The starting design was a 112-residue nanobody, modelled against a DUF1330 domain-containing protein from Parvibaculaceae. It lay across a helix and a neighboring strand and loop of the target.

Target sequence: MTAYVVWEATIPDMGKMQAYAEKVGATLEAYGGRYLVRLGETDLREGSLGEHTGRVMLEFPDMETARAWYTSDMYQAIVALRADNASGNLYFMQGV

Starting nanobody: EVQLVESGGGLVQAGGSLRLSCVASGINVGISVMAWYRQPPGNERDWVATIIGAYTFYADSVKGRFTVSRDNAKNTLYLQMNSLEPEDTATYYCWDNDNKIWGQGTLVTVSS

Here is the predicted structure of the unmutated complex.
């Protein structure tokens, strides 16, 4: 069953995210992940986006693979490049 | 193969405007992290602007004067440069942050 990773993001200075942006793709390829949404337009129709209005969504083959990607040495080696330069919430969701 | 080809550079008087284009092939500019950099004569390459998704970001030195945009149907990135100053003289480069690919550059000379 397909799994998704969602990041609800605030990025004050995109220039500081450049190193992460150029390295994360290889980690996704290694685990079969791909971008579905990469800070595209969000058209709010109901409710509230909350504090963090940017949205990134990744797709993985299953939840086990998404977890393996996130905890991998490969991803953990670069995670600080994102986490130190942005704020937000990151979580995994089981697809259908 | 990924390629980026800039155009639109030239000689312009201070206070003038230019629009630079970067035509991409082998990538989808709509989902890539794309940027403009510039290299003044005898200096390092400096960041100018970034576009990702619906978000744009600018170096302080160009805010309010430069606008980055894209046309996804033409797979083309743009840099609209207004109120140009002699300090804006540089070779301007298109950058694909995901694939780490530079274009060839286009020279902008701003005369006083």
């Amino acid at each position: 069953m397909t799994a998704y990773v969602v990041w609800e993001a605030t990025i004050p200075d995109m220039g500081k995210m450049q190193a992460y942006a150029e390295k994360v793709g290889a980690t996704l390829e290694a685990y079969g992940g791909r971008y579905l949404v990469r800070l595209g337009e969000t058209d709010l129709r109901e409710g509230s986006l909350g504090e963090h209005t940017g949205r990134v969504m990744l797709e993985f083959p299953d939840m086990e693979t998404a977890r393996a990607w996130y905890t991998s040495d490969m991803y953990q080696a670069i995670v600080a490049l994102r986490a130190d330069n942005a704020s937000g919430n990151l979580y995994f969701m089981q697809g259908v | 193969e990924v390629q980026l080809v800039e155009s639109g550079g030239g000689l312009v008087q201070a206070g003038g405007s230019l629009r630079l284009s970067c035509v991409a092939s082998g990538i989808n500019v709509g989902i890539s992290v794309m940027a403009w950099y510039r290299q003044p004569p005898g200096n390092e390459r400096d960041w100018v602007a970034t576009i990702i998704g619906a978000y744009t970001f600018y170096a302080d030195s160009v805010k309010g004067r430069f606008t980055v945009s894209r046309d996804n149907a033409k797979n083309t990135l743009y840099l609209q440069m207004n109120s140009l100053e002699p300090e804006d003289t540089a070779t301007y480069y298109c950058w694909d942050n995901d694939n780490k690919i530079w274009g060839q550059g286009t020279l902008v000379t701003v005369s006083s």

Residues are numbered sequentially along each chain, not by an antibody scheme. In the nanobody's CDR2, I52 rested against target M14, R38 and L39, while A54 made a backbone-to-backbone hydrogen bond with L39 and touched E41. Y55 lay against target L39 and G54, and F57 against M14. Framework Y37 hydrogen-bonded to target Q18. From CDR3, N97 bonded to the backbone of Q18, D98 formed a salt bridge with R38, and K100 leaned on E22.

All structures were computed, and the effect of each replacement was inferred from the predicted interface, not measured. Each mutant was built on and compared with the best design so far, called the reference. Replacements always refer to the nanobody.

The first mutant, V33E, had a neutral predicted effect. In CDR1, valine had only grazed target A21 and R38, whereas glutamate formed a salt bridge with R38. Nanobody N97 gained a hydrogen bond to the backbone of target A21, but I52 lost contact with target M14. A new charge pair need not be a net gain, since both partners must give up some water to form it.

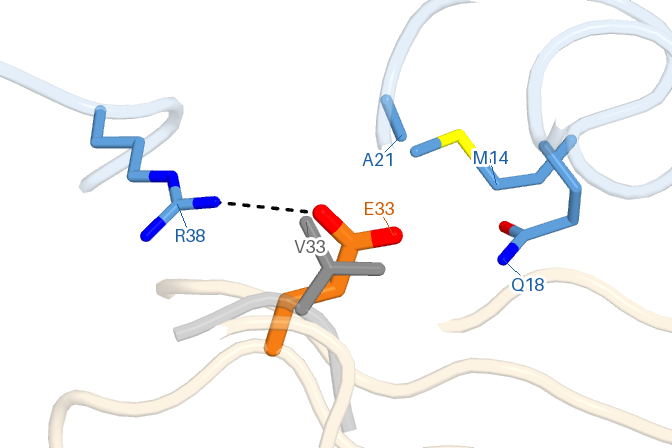
V33E near target M14, Q18, A21 and R38, with the old side chain gray, the new one orange and target residues blue, as in all the close-ups. Only one of the repeated predictions is pictured each time, with dashes for its possible hydrogen bonds; a bond that most other predictions lack is treated as absent in the text.

For Y55L in CDR2, the predicted effect was negative. Tyrosine had lain against target L39 and G54, and with leucine the nanobody could not be placed reliably. Glycine leaves the backbone exposed, and a flat ring may cover such a surface better than a branched chain.

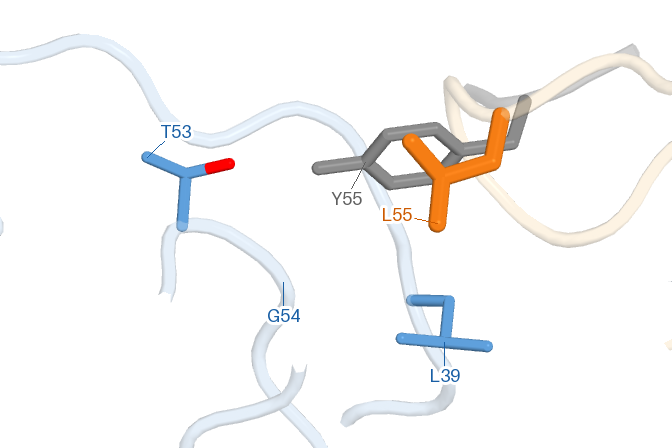
Y55L with target L39, T53 and G54.

I52T made no appreciable difference to the prediction. The nanobody nevertheless sat differently: isoleucine had touched target M14, R38 and L39, but threonine contacted and hydrogen-bonded to target T65. A similar outcome can thus conceal a different pose, and the starting design remained the reference.

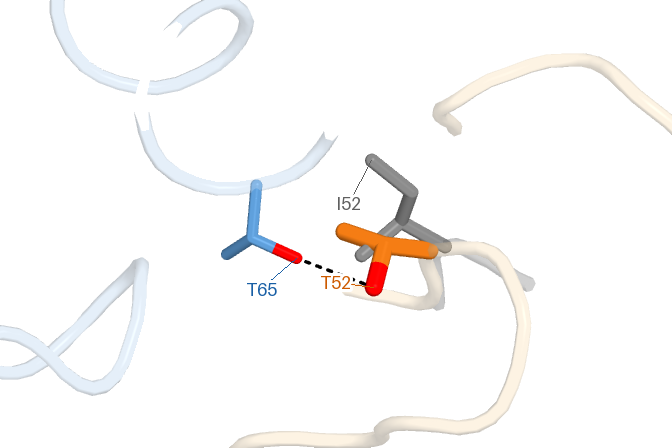
I52T with target T65, the old nanobody laid onto the new pose.

Y55M had a negative predicted effect. Without the tyrosine against target L39 and G54, no dependable pose emerged. Methionine is hydrophobic and flexible, so its resemblance to the leucine result suggested that this position needed ring shape as well as nonpolar character.

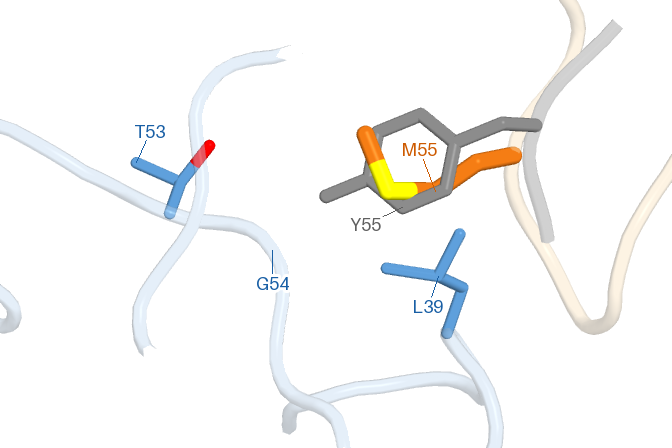
Y55M with target L39, T53 and G54.

With K100R in CDR3, the prediction was essentially unchanged. Lysine had leaned on target E22, while arginine kept the charge but found no consistent partner. That contact apparently contributed little in this design.

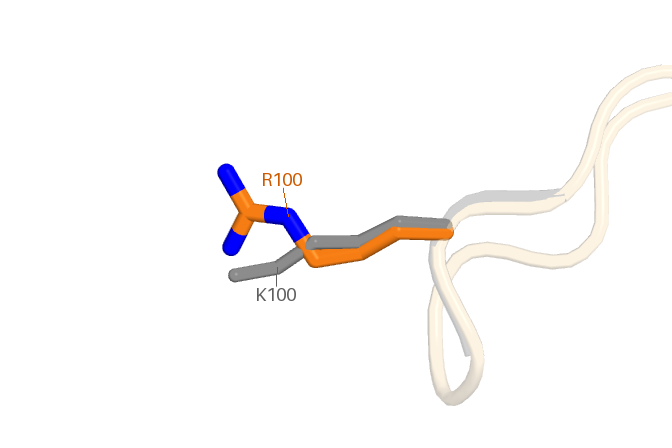
K100R, with the old nanobody laid onto the new pose and no target residue close enough to draw.

The CDR2 pair T50V+G53R was negative in its predicted effect. T50 had brushed target M14, and G53 had lain lightly against target R38, L39 and G40. The mutant had no reliable placement. Lost hydrogen-bonding capacity or a bulky positive group near R38 could have been responsible, but the pair did not separate the two.

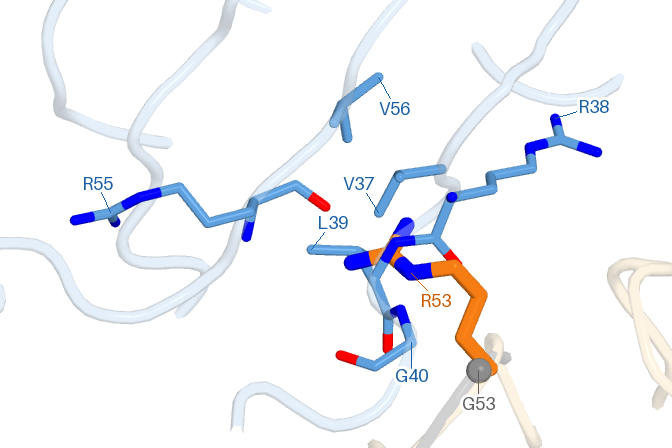
G53R with target V37, R38, L39, G40, R55 and V56, the mutant laid onto the earlier pose.

I31Y+I52F also gave a negative predicted effect. I31 in CDR1 had just reached target R38, and I52 had nestled against target M14, R38 and L39. With rings at both positions, the pose became uncertain. Crowding was a plausible cause, though neither replacement could be blamed individually.

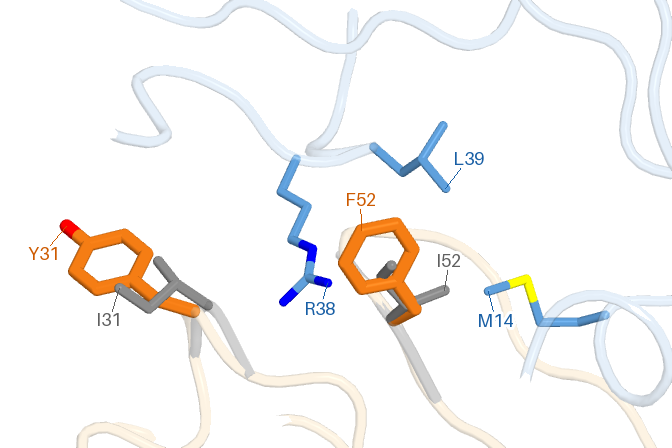
I31Y+I52F with target M14, R38 and L39, the mutant laid onto the earlier pose.

For I52V+Y55F, the predicted effect was strongly positive, and this mutant became the reference. The shorter valine kept target R38 and L39 but let go of M14, which framework W47 now contacted. Phenylalanine retained target L39 and G54 and added T53. Nanobody N97 also gained contact with target A21 and a hydrogen bond to its backbone. Trimming a methylene and a hydroxyl while keeping the ring may have let the surfaces settle together, but the credit belonged to the pair.

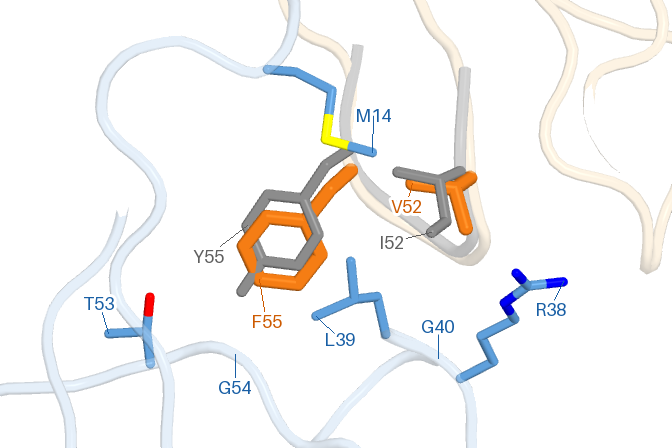
I52V+Y55F with target M14, R38, L39, G40, T53 and G54.

I31T was neutral in the prediction. Isoleucine had skimmed target R38, and the threonine mutant hydrogen-bonded to it through the nanobody backbone. Because that bond did not use the side chain, it offered little reason to prefer either residue.

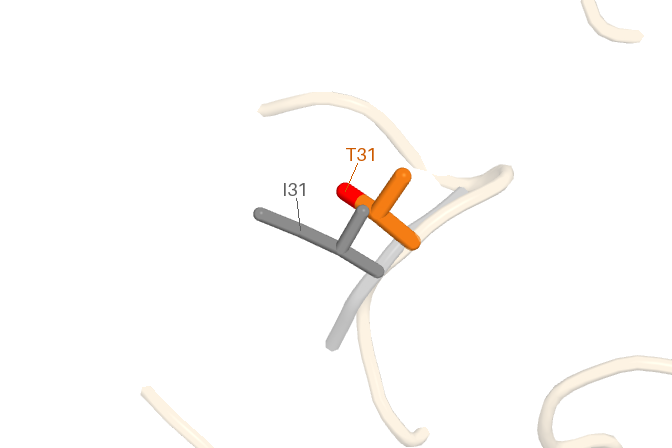
I31T, with no target residue close enough to draw.

A strongly negative predicted effect followed F57M in CDR2. Phenylalanine had covered target I11 and M14, and methionine left the nanobody without a dependable pose. This nonpolar patch probably needed the broad, rigid face of a ring.

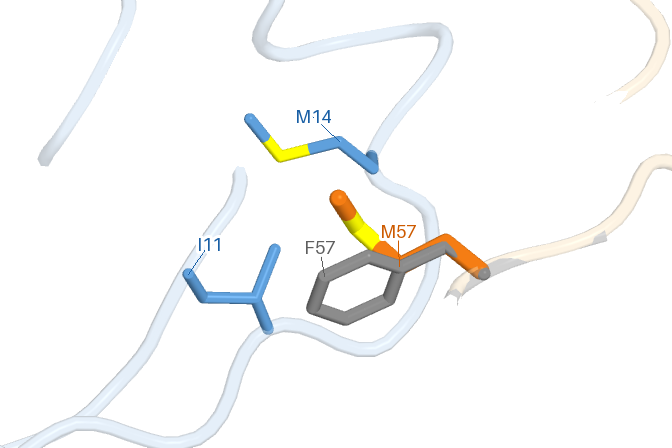
F57M with target I11 and M14, the mutant laid onto the earlier pose.

W95Q in CDR3 had a positive predicted effect and was carried forward. Tryptophan had pressed against target E22, whereas glutamine only brushed target Q18. Nanobody N97 traded its contact and hydrogen bond with target A21 for a bond to the backbone of Q18, and K100 lost a bond to the backbone of target E22. The contacts alone did not explain the gain, although a smaller polar residue may have suited this polar part of the helix.

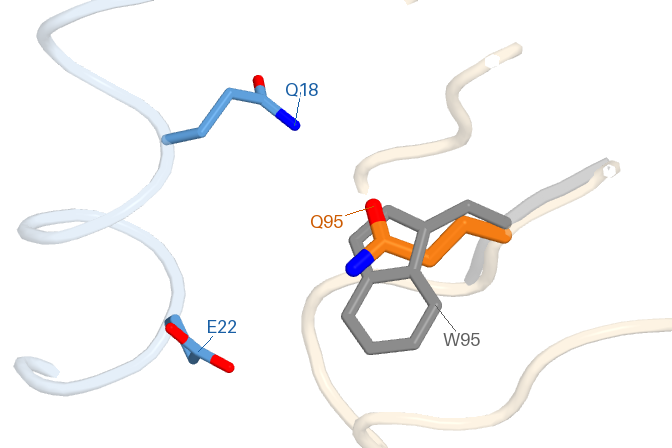
W95Q with target Q18 and E22.

The predicted effect of V33L was positive, so it joined I52V+Y55F+W95Q in the reference. Valine had been at the edge of contact with target M14, Q18 and R38. The longer leucine settled against R38, and nanobody N97 regained contact with target A21. Arginine offers a hydrocarbon stem as well as a charge, and nonpolar contact here appeared more useful than the earlier glutamate salt bridge, though the backgrounds differed.

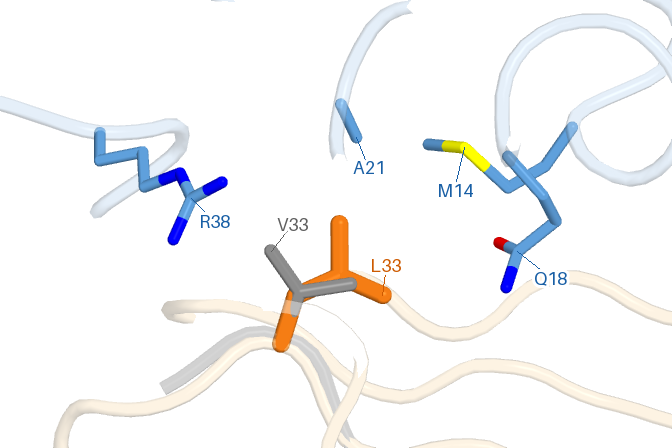
V33L with target M14, Q18, A21 and R38.

A54G+Q95W came out with a negative predicted effect. Glycine preserved the backbone bond to target L39 but gave up alanine's contacts with target G40 and E41. Q95, which in this reference hydrogen-bonded to target Q18, reverted to a tryptophan lying against target E22. Nanobody L33 lost target R38, and N97 switched its bond from the backbone of target Q18 to that of A21. The result agreed with the earlier preference for glutamine, but left the cost of A54G unresolved.

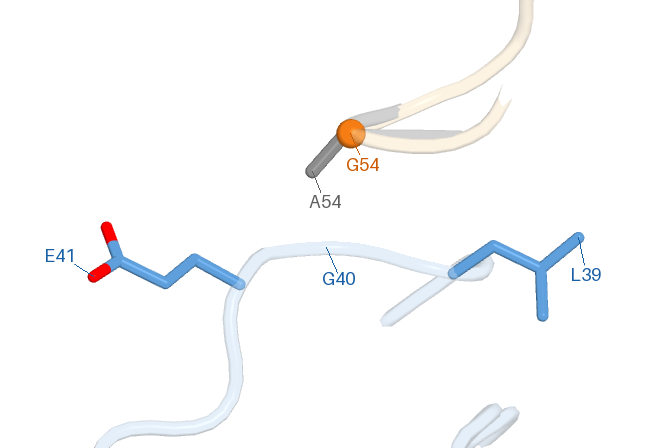
A54G with target L39, G40 and E41.

On its own, G53R had a negative predicted effect. Arginine made fuller contact with target L39 and G40 than glycine had, and the backbone of nanobody I31 bonded to target R38. However, L33 lost its contact with R38. The added bulk and positive charge may have disturbed the fit around that target arginine.

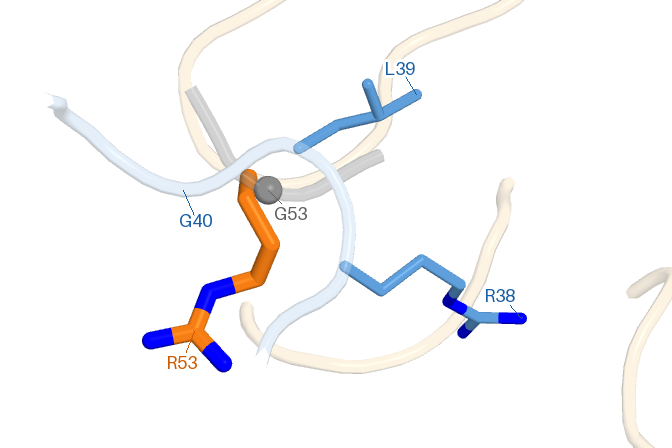
G53R with target R38, L39 and G40.

For D98Y in CDR3, the predicted effect was sharply negative. Aspartate's salt bridge with target R38 disappeared, and tyrosine instead touched target G25 and hydrogen-bonded to E29. Nanobody Q95 gained a bond to target E22, while F55 lost target T53. The new contacts apparently could not make up for the charge pair.

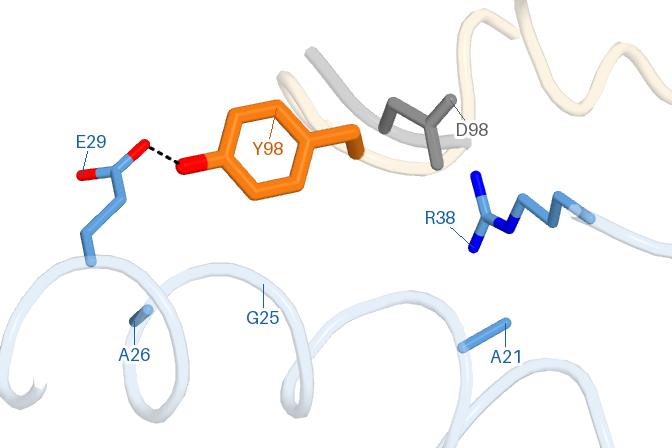
D98Y with target A21, G25, A26, E29 and R38.

N97L produced a large negative predicted effect. Asparagine had touched target A21 and E22 and hydrogen-bonded to the backbone of Q18 and E22. Leucine kept the touching contacts but could make no such bonds. Nanobody Y37 also lost its bond to target Q18, although the I31 backbone gained one to target R38. Filling the space without polar groups seemed insufficient.

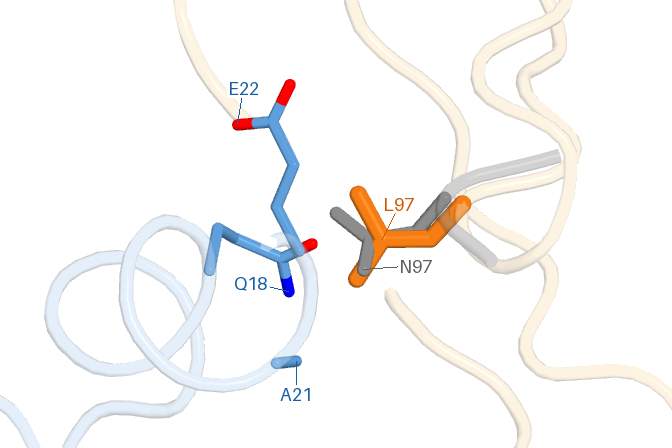
N97L with target Q18, A21 and E22.

The predicted effect was strongly negative for N97D as well. Aspartate has nearly the shape of asparagine, but it lacks the amide donor and placed a negative charge near target E22, making repulsion a likely cause. Nanobody L33 lost target R38 and W47 lost target Q18, while the I31 backbone again bonded to R38.

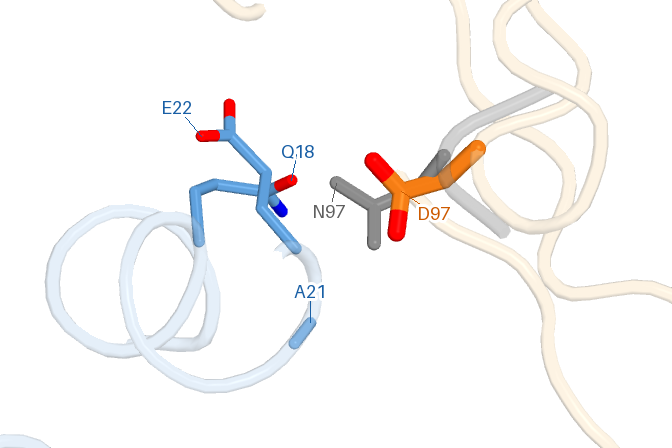
N97D with target Q18, A21 and E22.

N97S left the prediction about level with the reference. Serine gave up asparagine's contacts with target A21 and E22 but hydrogen-bonded to target Q18, and nanobody Q95 gained a bond to E22. Taken together, the replacements at this position suggested a need for an uncharged hydrogen-bond donor. The reference kept N97.

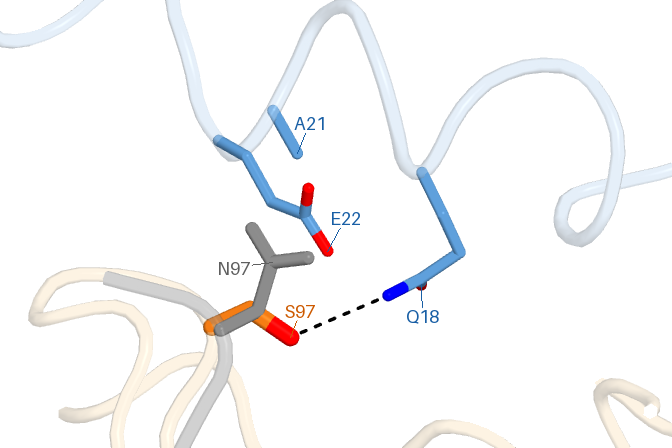
N97S with target Q18, A21 and E22.

Tried again on the current reference, K100R had a neutral predicted effect. This time arginine reproduced lysine's contacts, lying against target E22 and hydrogen-bonding to its backbone. Either long, positive side chain seemed adequate, and lysine stayed.

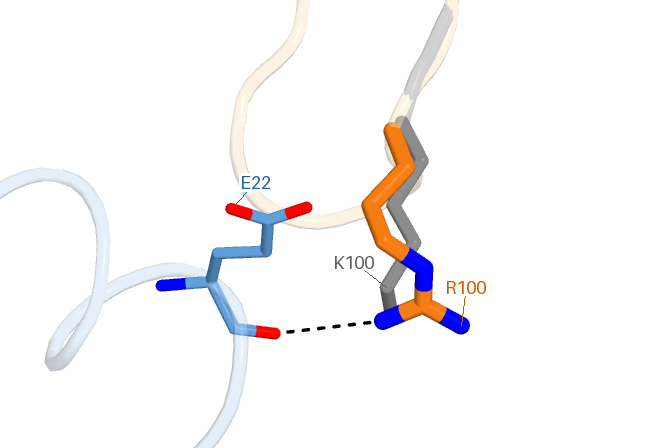
K100R with target E22.

The best design overall was V33L+I52V+Y55F+W95Q. The combined predicted effect was strongly positive relative to the start, and its interface was modelled with confidence.

Final nanobody: EVQLVESGGGLVQAGGSLRLSCVASGINVGISLMAWYRQPPGNERDWVATIVGAFTFYADSVKGRFTVSRDNAKNTLYLQMNSLEPEDTATYYCQDNDNKIWGQGTLVTVSS

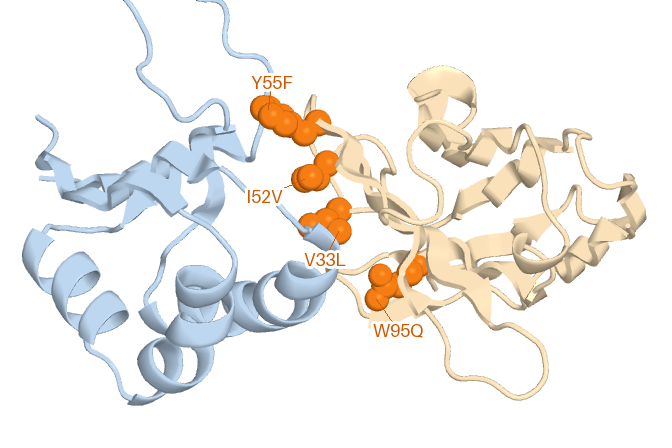
The whole final complex, with the target pale blue, the nanobody pale orange and the side chains that differ from the start as orange spheres.

Against this target, the predictions favored a compact, nonpolar CDR2. Aromatic rings suited nanobody position 55, over target L39, T53 and G54, and position 57, over target I11, M14 and L39. V52, introduced together with F55, fitted against target R38 and L39, while G53 stayed small and A54 paired with the backbone of L39. Target R38 was best served by an acidic partner at nanobody position 98 and a nonpolar leucine at 33.

Along the target helix from Q18 to E22, the predictions favored uncharged polar residues: glutamine at nanobody position 95 and asparagine or serine at 97. Nanobody Y37 and T50 added hydrogen bonds to Q18, W47 covered target M14, G15 and Q18, and position 100 accepted lysine or arginine. The choices predicted to be worth avoiding were leucine or methionine at 55, methionine at 57, arginine at 53, tryptophan at 95, leucine or a negative charge at 97, and trading the salt bridge at 98 for an aromatic ring.